Designing an antibody Fv against a tyrosine-rich helical site on a Panacea domain-containing protein

The target is a Panacea domain-containing protein from Megamonas funiformis, and the binder is an antibody Fv made of a VH and a VL chain. Every structure and every binding effect described here is a prediction computed from models, not a measurement.

Target sequence: MKYSALDIVHYIITYSCEMNMRITNLRLQKLLYFIQQEYLKDYGKPLFFDDICAWKYGPVVPNVYYIYSGYGGLPILNKYESNLPNEIKKIY
Starting Fv: VH: EVQLVESGGGLVQPGGSLRLSCAASGFTLSNAILHWVRQAPGKGLEWVAYIMVDADYTSYADSVKGRFTISADTSKNTAYLQMNSLRAEDTAVYYCARLEYTPTPTGVAYLQYWGQGTLVTVSS VL: DIQMTQSPSSLSASVGDRVTITCRASQSIYNYLAWYQQKPGKAPKLLIYSASTLQSGVPSRFSGSRSGTDFTLTISSLQPEDFATYYCQQIYNSVPLTFGQGTKVEIK

Predicted starting complex, target first:
Amino acid sequence: MKYSALDIVHYIITYSCEMNMRITNLRLQKLLYFIQQEYLKDYGKPLFFDDICAWKYGPVVPNVYYIYSGYGGLPILNKYESNLPNEIKKIY
Amino acid sequence: EVQLVESGGGLVQPGGSLRLSCAASGFTLSNAILHWVRQAPGKGLEWVAYIMVDADYTSYADSVKGRFTISADTSKNTAYLQMNSLRAEDTAVYYCARLEYTPTPTGVAYLQYWGQGTLVTVSS
Amino acid sequence: DIQMTQSPSSLSASVGDRVTITCRASQSIYNYLAWYQQKPGKAPKLLIYSASTLQSGVPSRFSGSRSGTDFTLTISSLQPEDFATYYCQQIYNSVPLTFGQGTKVEIK
Repeated sequence: MKYSALDIVHYIITYSCEMNMRITNLRLQKLLYFIQQEYLKDYGKPLFFDDICAWKYGPVVPNVYYIYSGYGGLPILNKYESNLPNEIKKIY
Repeated sequence: EVQLVESGGGLVQPGGSLRLSCAASGFTLSNAILHWVRQAPGKGLEWVAYIMVDADYTSYADSVKGRFTISADTSKNTAYLQMNSLRAEDTAVYYCARLEYTPTPTGVAYLQYWGQGTLVTVSS
Repeated sequence: DIQMTQSPSSLSASVGDRVTITCRASQSIYNYLAWYQQKPGKAPKLLIYSASTLQSGVPSRFSGSRSGTDFTLTISSLQPEDFATYYCQQIYNSVPLTFGQGTKVEIK
């Protein structure tokens, strides 16, 4: 099963909001990079199919950055329905 | 008041080049995500390219990759589409449009502001 | 790439009719969908974002809904000024962004 980075993001943001944790667009990008690298290390294949690009401020998934660009540096405040399998959720 | 005004369209031969301009007013281009969307005569809308100006990040449709270059000059508050190696199928009205973040917590981005378009005709 | 299949390609209706236009995504796009209206010789105008939220200044006769990957634009009582072409756009994947092929609404 292949996931988009947005599928992973929906889970991350929902969890962060439920746990009263602040997450900004750029912090989200760092988490996506970490999760993808850990998944590659553990399973030998990517968790999500989106490319991670090297920007001057760190690794970025452009589509995710695009979607949340309106927040600027402010915390993202959303709740989404998440349907990720439990084994994927344990990485976060 | 947000405005986008395209210019630079015209008649050009296949293989030729043309540079389109999108002059922005009422907002600072450096903080914007700006798109070019084209529409061939009698046809639907086709996304061409966007630039996230603050990130200096660009993305292109497969049909124009390697031929078109989107750029911005923040000192002039103007974006550009450099079109090279033009083909007959590039004939279209070219719109520039600005992405707007919705005020809702969904964070869904959409094209709120559009220019009136500039016509590019590629014909021998 | 995400394909957006719009139907019908065109329709004719009378003033006062209820008009329904559908757009189907080739995969889940959640509610990342916008509807635009375009009149001849004019730029597109945003009607609906997030699948169902009406843009400011858009008449309440317009509405949008989602059922899975099927999205619907409804005009509850067609007016003469609603003669236009309507496009859906997915915003789930920005590389590339994709539009539906459009639905032309003609008033009898």

Residues are numbered sequentially along each chain, so the numbers may differ from standard antibody schemes.

The site poses a mixed chemical problem. Target helices present a cluster of aromatic side chains, Y65, Y66, Y68 and Y71, with W55 and P62 nearby. Polar and charged groups lie around them: D7, H10, N63 and, in a loop, E81. A binder has to cover greasy rings while still satisfying groups that want hydrogen bonds. In the starting model, VH lies largely over Y66 and W55, while VL reaches D7, H10 and N63. Each trial below changes the current baseline, and a mutation is carried forward only when the text says so.

Trial 1. The mutation is VH T102P, in CDR-H3. In the baseline, T102 has no steady contact with the target. The change is predicted to be beneficial, and T102P joins the baseline. P102 makes no steady contact of its own either, so the gain is not explained by a new touch at this position. Proline restricts the backbone, and a loop held closer to its binding shape is one possible reason.

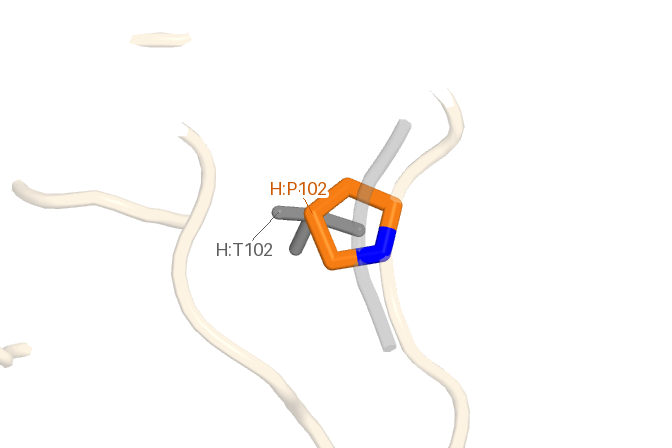
VH T102P, with the old side chain in gray and the new one in orange; no target residue (blue) is close enough to be drawn. Only one of the repeated predictions is pictured each time, with dashes for its possible hydrogen bonds; the text goes by what most predictions agree on, which may be fewer bonds.

Trial 2. The mutation is VL Y30W, in CDR-L1. Y30 hydrogen-bonds to target D7 and packs against H10. Exchanging it for the larger tryptophan is predicted to be deleterious, and the baseline stays as it was. W30 keeps both of those contacts in the model and adds packing on E81, so the contacts do not explain the loss.

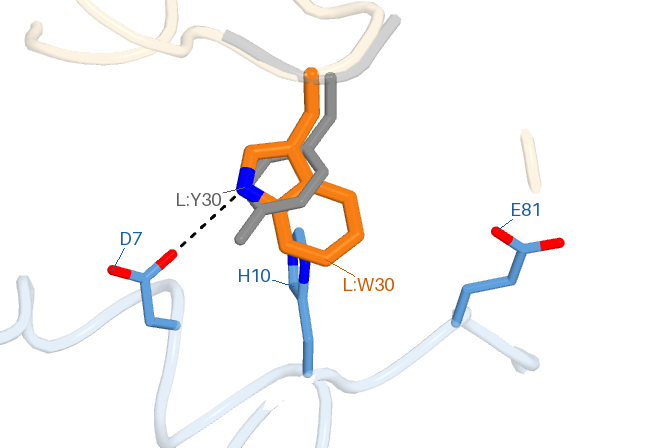
VL Y30W, shown with target residues D7, H10 and E81.

Trial 3. The mutation is VL S94I, in CDR-L3. S94 is small but busy: its backbone and its side chain both hydrogen-bond to target N63, and it packs on Y66. The swap is predicted to be strongly deleterious and is dropped. The model reaches no binding pose it can trust, so new contacts cannot be read. Isoleucine is bulkier and has no hydroxyl, which probably leaves N63 without its side-chain partner.

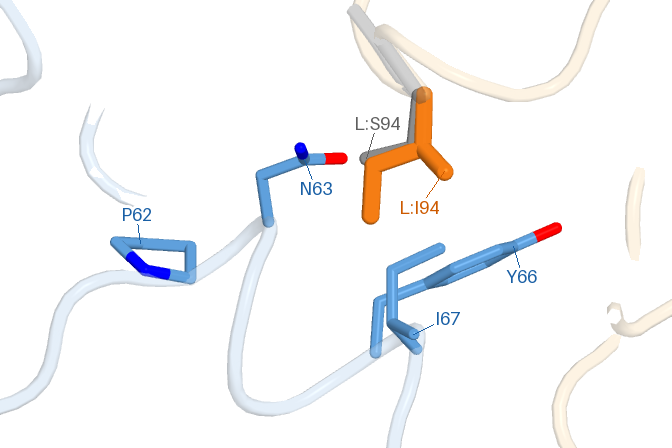
VL S94I, laid onto the earlier design's pose, with target residues P62, N63, Y66 and I67.

Trial 4. The same position is tested with VL S94P. The residue being replaced is again the serine that bonds to N63 and rests on Y66. This mutation too is predicted to be strongly deleterious, and the baseline is unchanged. The predicted placement is too uncertain to interpret contact by contact. Proline also lacks the hydroxyl, so a lost polar link to N63 is again a likely contributor.

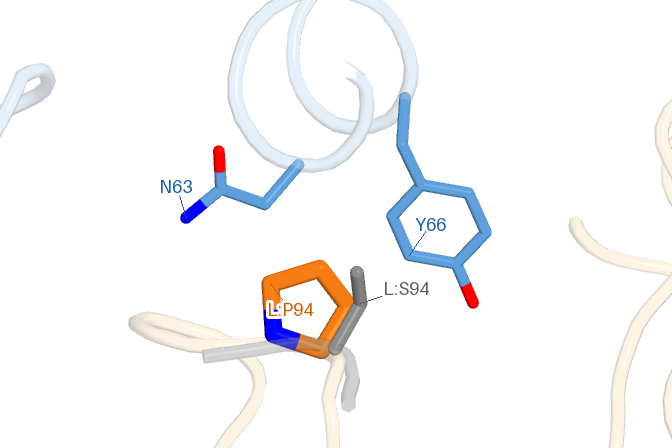
VL S94P, shown with target residues N63 and Y66.

Trial 5. The mutation is VL Y30N, returning to the CDR-L1 tyrosine that bonds to D7 and packs on H10. Asparagine is polar but shorter, and it has no ring. The prediction is strongly deleterious, so Y30 stays. N30 still packs on H10, but the hydrogen bond to D7 is gone. That loss likely contributes, although Y30W shows that keeping the bond is not enough by itself.

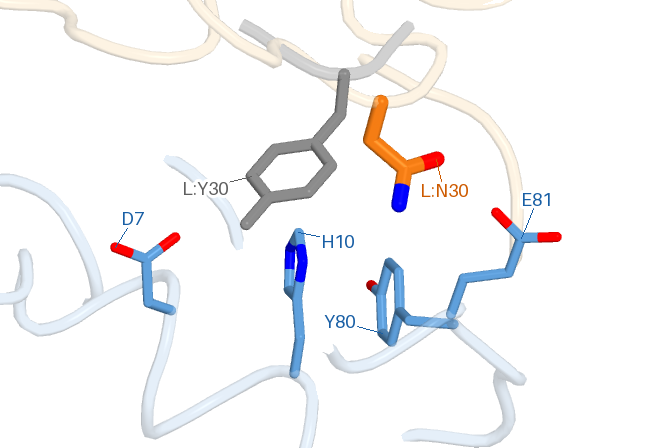
VL Y30N, shown with target residues D7, H10, Y80 and E81.

Trial 6. The mutation is VH Y101K, in CDR-H3. In the baseline, the Y101 side chain hydrogen-bonds to the backbone of target Y66 and packs on S69 and G70. Lysine is predicted to be deleterious here, and the baseline is kept. K101 retains only the packing on G70. A flexible, charged chain probably replaces an aromatic ring poorly at this spot.

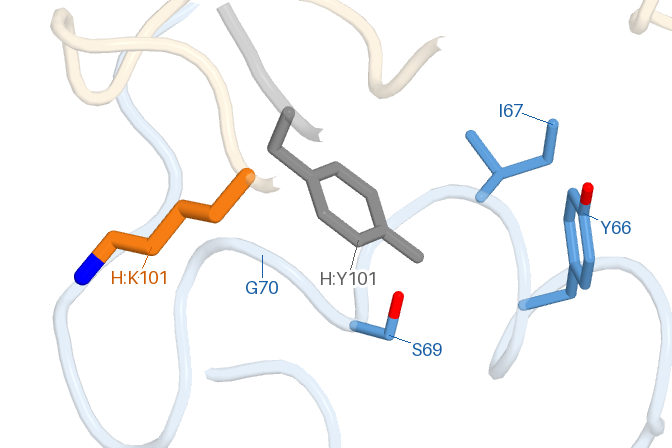
VH Y101K, shown with target residues Y66, I67, S69 and G70.

Trial 7. The mutation is VH Y57R, in CDR-H2. Y57 packs on target W55 and P62, a ring set against two hydrophobic neighbors. Arginine here is predicted to be strongly deleterious and is not carried forward. No dependable pose emerges, so its contacts remain unknown. A likely reason is that a positive charge is a poor exchange for an aromatic surface beside W55 and P62.

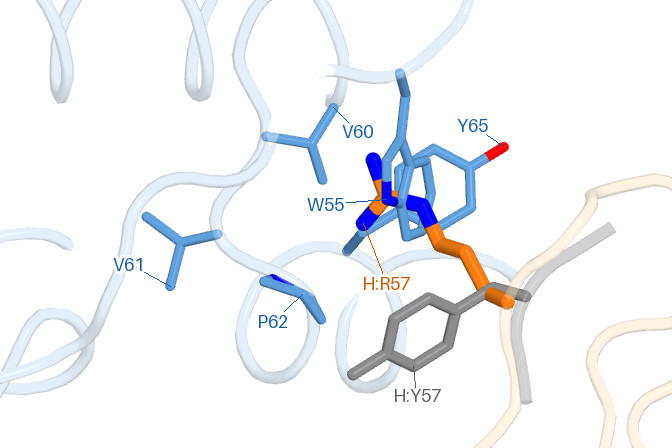
VH Y57R, laid onto the earlier design's pose, with target residues W55, V60, V61, P62 and Y65.

Trial 8. Two CDR-H2 mutations arrive together, VH Y50V and VH M52W. Y50 packs on target Y66, while M52 packs on W55, Y65 and Y66. The pair is predicted to be strongly deleterious, and both original residues remain. The model does not place the variant with confidence. One change removes a ring and the other adds bulk, so the fit over Y66 may suffer, but this trial cannot say which mutation does the harm.

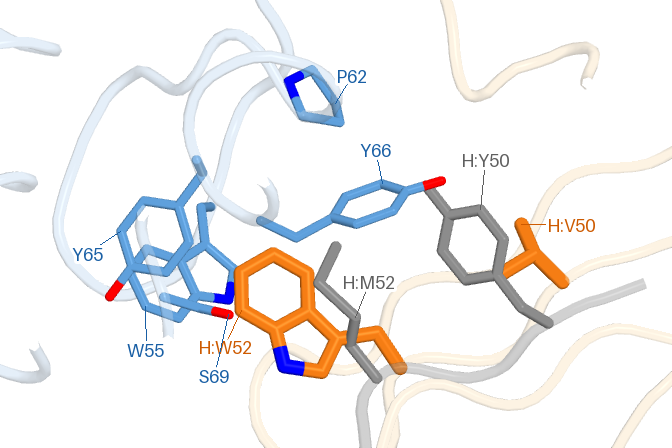
VH Y50V and M52W, shown with target residues W55, P62, Y65, Y66 and S69.

Trial 9. Two CDR-L3 mutations are combined, VL I91V and VL Y92F. I91 makes only marginal contact with target I67. Y92 does far more: its side chain hydrogen-bonds to S4 and D7 and packs on S4 and L6, while its backbone bonds to N63. Together the changes are predicted to be strongly deleterious, and neither is kept. The resulting pose is unreliable. Phenylalanine lacks the hydroxyl needed for the side-chain bonds, which is a plausible cause, though the two mutations are not separated.

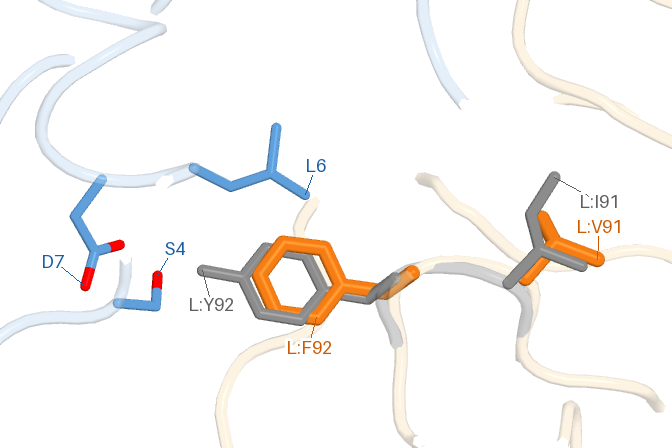
VL I91V and Y92F, laid onto the earlier design's pose, with target residues S4, L6 and D7.

Trial 10. The mutation is VL S94F, placing a large aromatic ring where the small serine bonds to N63 and packs on Y66. It is predicted to be strongly deleterious, and S94 stays in the baseline. Again there is no trustworthy pose from which to read contacts. Like isoleucine and proline, phenylalanine has no hydroxyl to offer N63, and it is also much larger than serine.

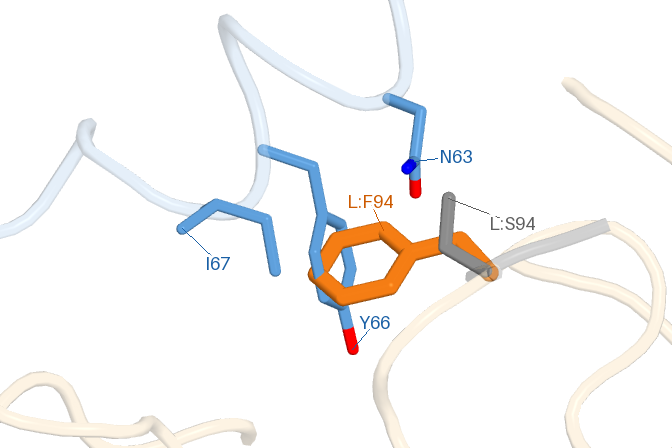
VL S94F, laid onto the earlier design's pose, with target residues N63, Y66 and I67.

Trial 11. The mutation is VH D54Y, in CDR-H2. D54 sits at the edge of the interface, only grazing target K56 and Y57. Its replacement by tyrosine is predicted to be strongly deleterious, so the aspartate is retained. The variant's position on the target is not resolved with confidence. Losing a negative charge near the positive K56 may matter, as may the added bulk.

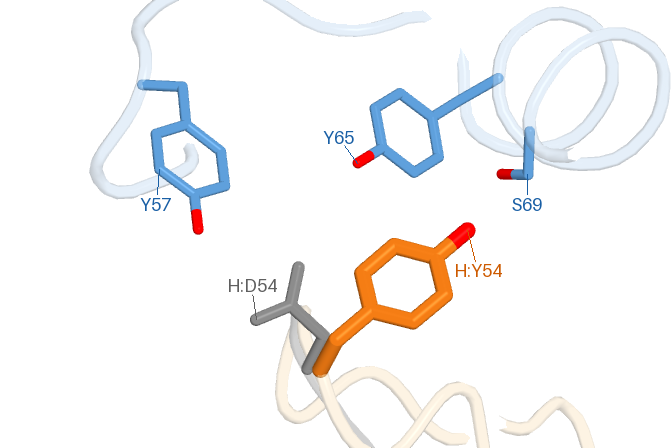
VH D54Y, laid onto the earlier design's pose, with target residues Y57, Y65 and S69.

Trial 12. The mutation is VL Y32M, in CDR-L1. Y32 hydrogen-bonds to target H10 and packs on H10 and I67. Methionine is predicted to be strongly deleterious, and the baseline does not move. No firm pose is available for M32. Methionine can fill greasy space, but it has neither the ring nor the hydroxyl of tyrosine, so the link to H10 is probably lost.

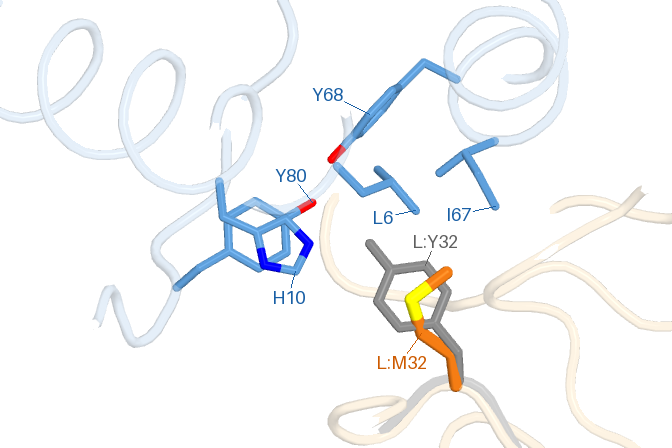
VL Y32M, laid onto the earlier design's pose, with target residues L6, H10, I67, Y68 and Y80.

Trial 13. The mutation is VH A109P, near the end of CDR-H3. A109 has no steady contact with the target. The change is predicted to be beneficial, and the baseline now carries T102P and A109P. P109 packs on target I67, so a small hydrophobic contact appears where there was none, which probably helps.

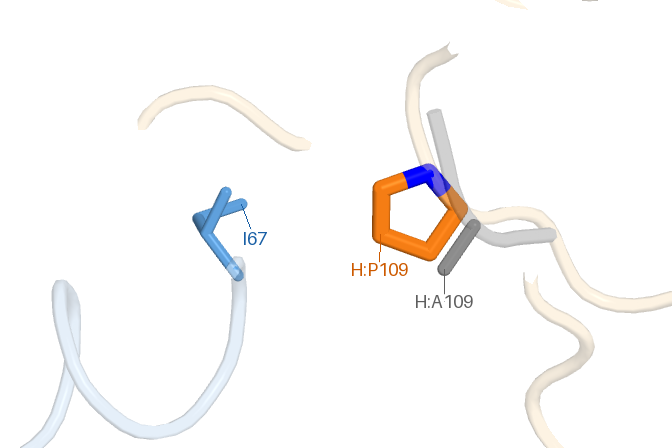
VH A109P, shown with target residue I67.

Trial 14. The mutation is VL I91F, in CDR-L3. In the current baseline, I91 packs on target Y66. Phenylalanine is predicted to be neutral, and I91 is kept. F91 only brushes Y66 and I67, and a backbone hydrogen bond from VH P105 to N78 disappears elsewhere. The extra ring seems to find no better seat than isoleucine had.

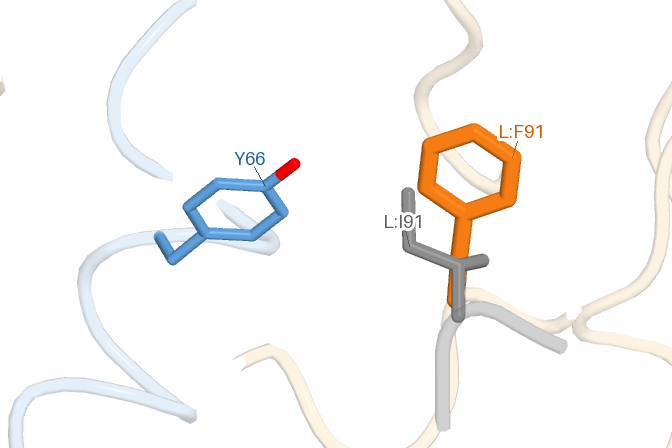
VL I91F, shown with target residue Y66.

Trial 15. Two mutations are made together, VH V108G in CDR-H3 and VL I91H in CDR-L3. V108 has no steady target contact, and I91 packs on Y66. The pair is predicted to be beneficial, and both join the baseline. G108 still touches nothing steadily, while H91 hydrogen-bonds to Y66. VH Y101 also shifts, gaining packing on I67 and Y68 and a hydrogen bond to S69 in place of packing there. In exchange, the P105 backbone bond to Y71 and the packing of VL Y92 on S4 are lost. A polar partner for Y66 is a likely help, but the trial does not divide the credit between the two mutations.

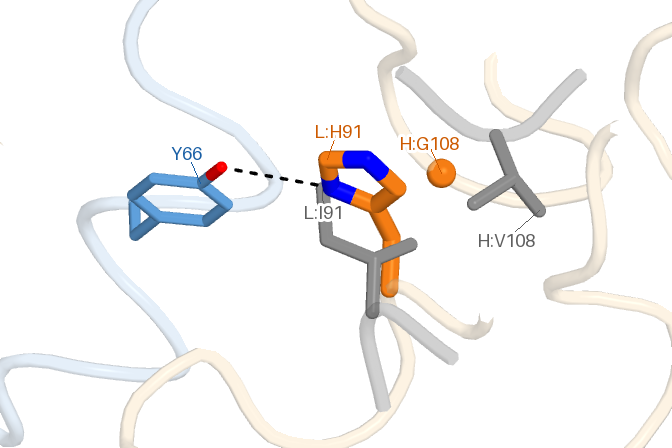
VH V108G and VL I91H, shown with target residue Y66.

The best design carries VH T102P, V108G and A109P, and VL I91H. Compared with the starting Fv, it is predicted to be strongly beneficial for binding, with a confidently modeled interface.

Final Fv: VH: EVQLVESGGGLVQPGGSLRLSCAASGFTLSNAILHWVRQAPGKGLEWVAYIMVDADYTSYADSVKGRFTISADTSKNTAYLQMNSLRAEDTAVYYCARLEYPPTPTGGPYLQYWGQGTLVTVSS VL: DIQMTQSPSSLSASVGDRVTITCRASQSIYNYLAWYQQKPGKAPKLLIYSASTLQSGVPSRFSGSRSGTDFTLTISSLQPEDFATYYCQQHYNSVPLTFGQGTKVEIK

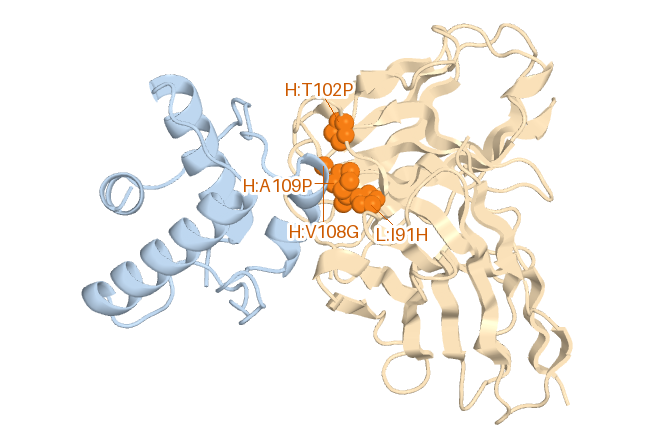
The whole final complex, with the target in pale blue, the binder in pale orange, and the side chains that differ from the start as orange spheres.

What does this target want from a binder? The predictions favor a interface centered on target Y66, which VH I33, H35, Y50, M52 and L99 cover together with VL S94 and H91. Of these, only S94 was changed on its own. It should stay small and hydroxyl-bearing to serve N63, since isoleucine, proline and phenylalanine all fail there in the models.

Aromatic side chains that can also hydrogen-bond are favored at several positions. VL Y30 faces D7 and H10, and neither tryptophan nor asparagine replaces it well. VL Y32 serves H10, and VH Y101 reaches the Y66 backbone. VH Y57 belongs beside W55 and P62, where arginine is disfavored. VH D54 is best left acidic rather than made tyrosine. VL Y92 and the VH pair Y50 and M52 also look worth keeping, with less certainty, because they were changed only in combinations.

CDR-H3 is where change pays in these predictions. Proline is favored at VH 102 and 109, even though the first makes no steady contact itself. At VL 91, phenylalanine brings nothing, while histidine is promising but was tested only alongside VH V108G. The broad advice is to preserve the polar links to D7, H10 and N63, keep rings against the hydrophobic patches, and avoid adding bulk or positive charge where the fit is already close.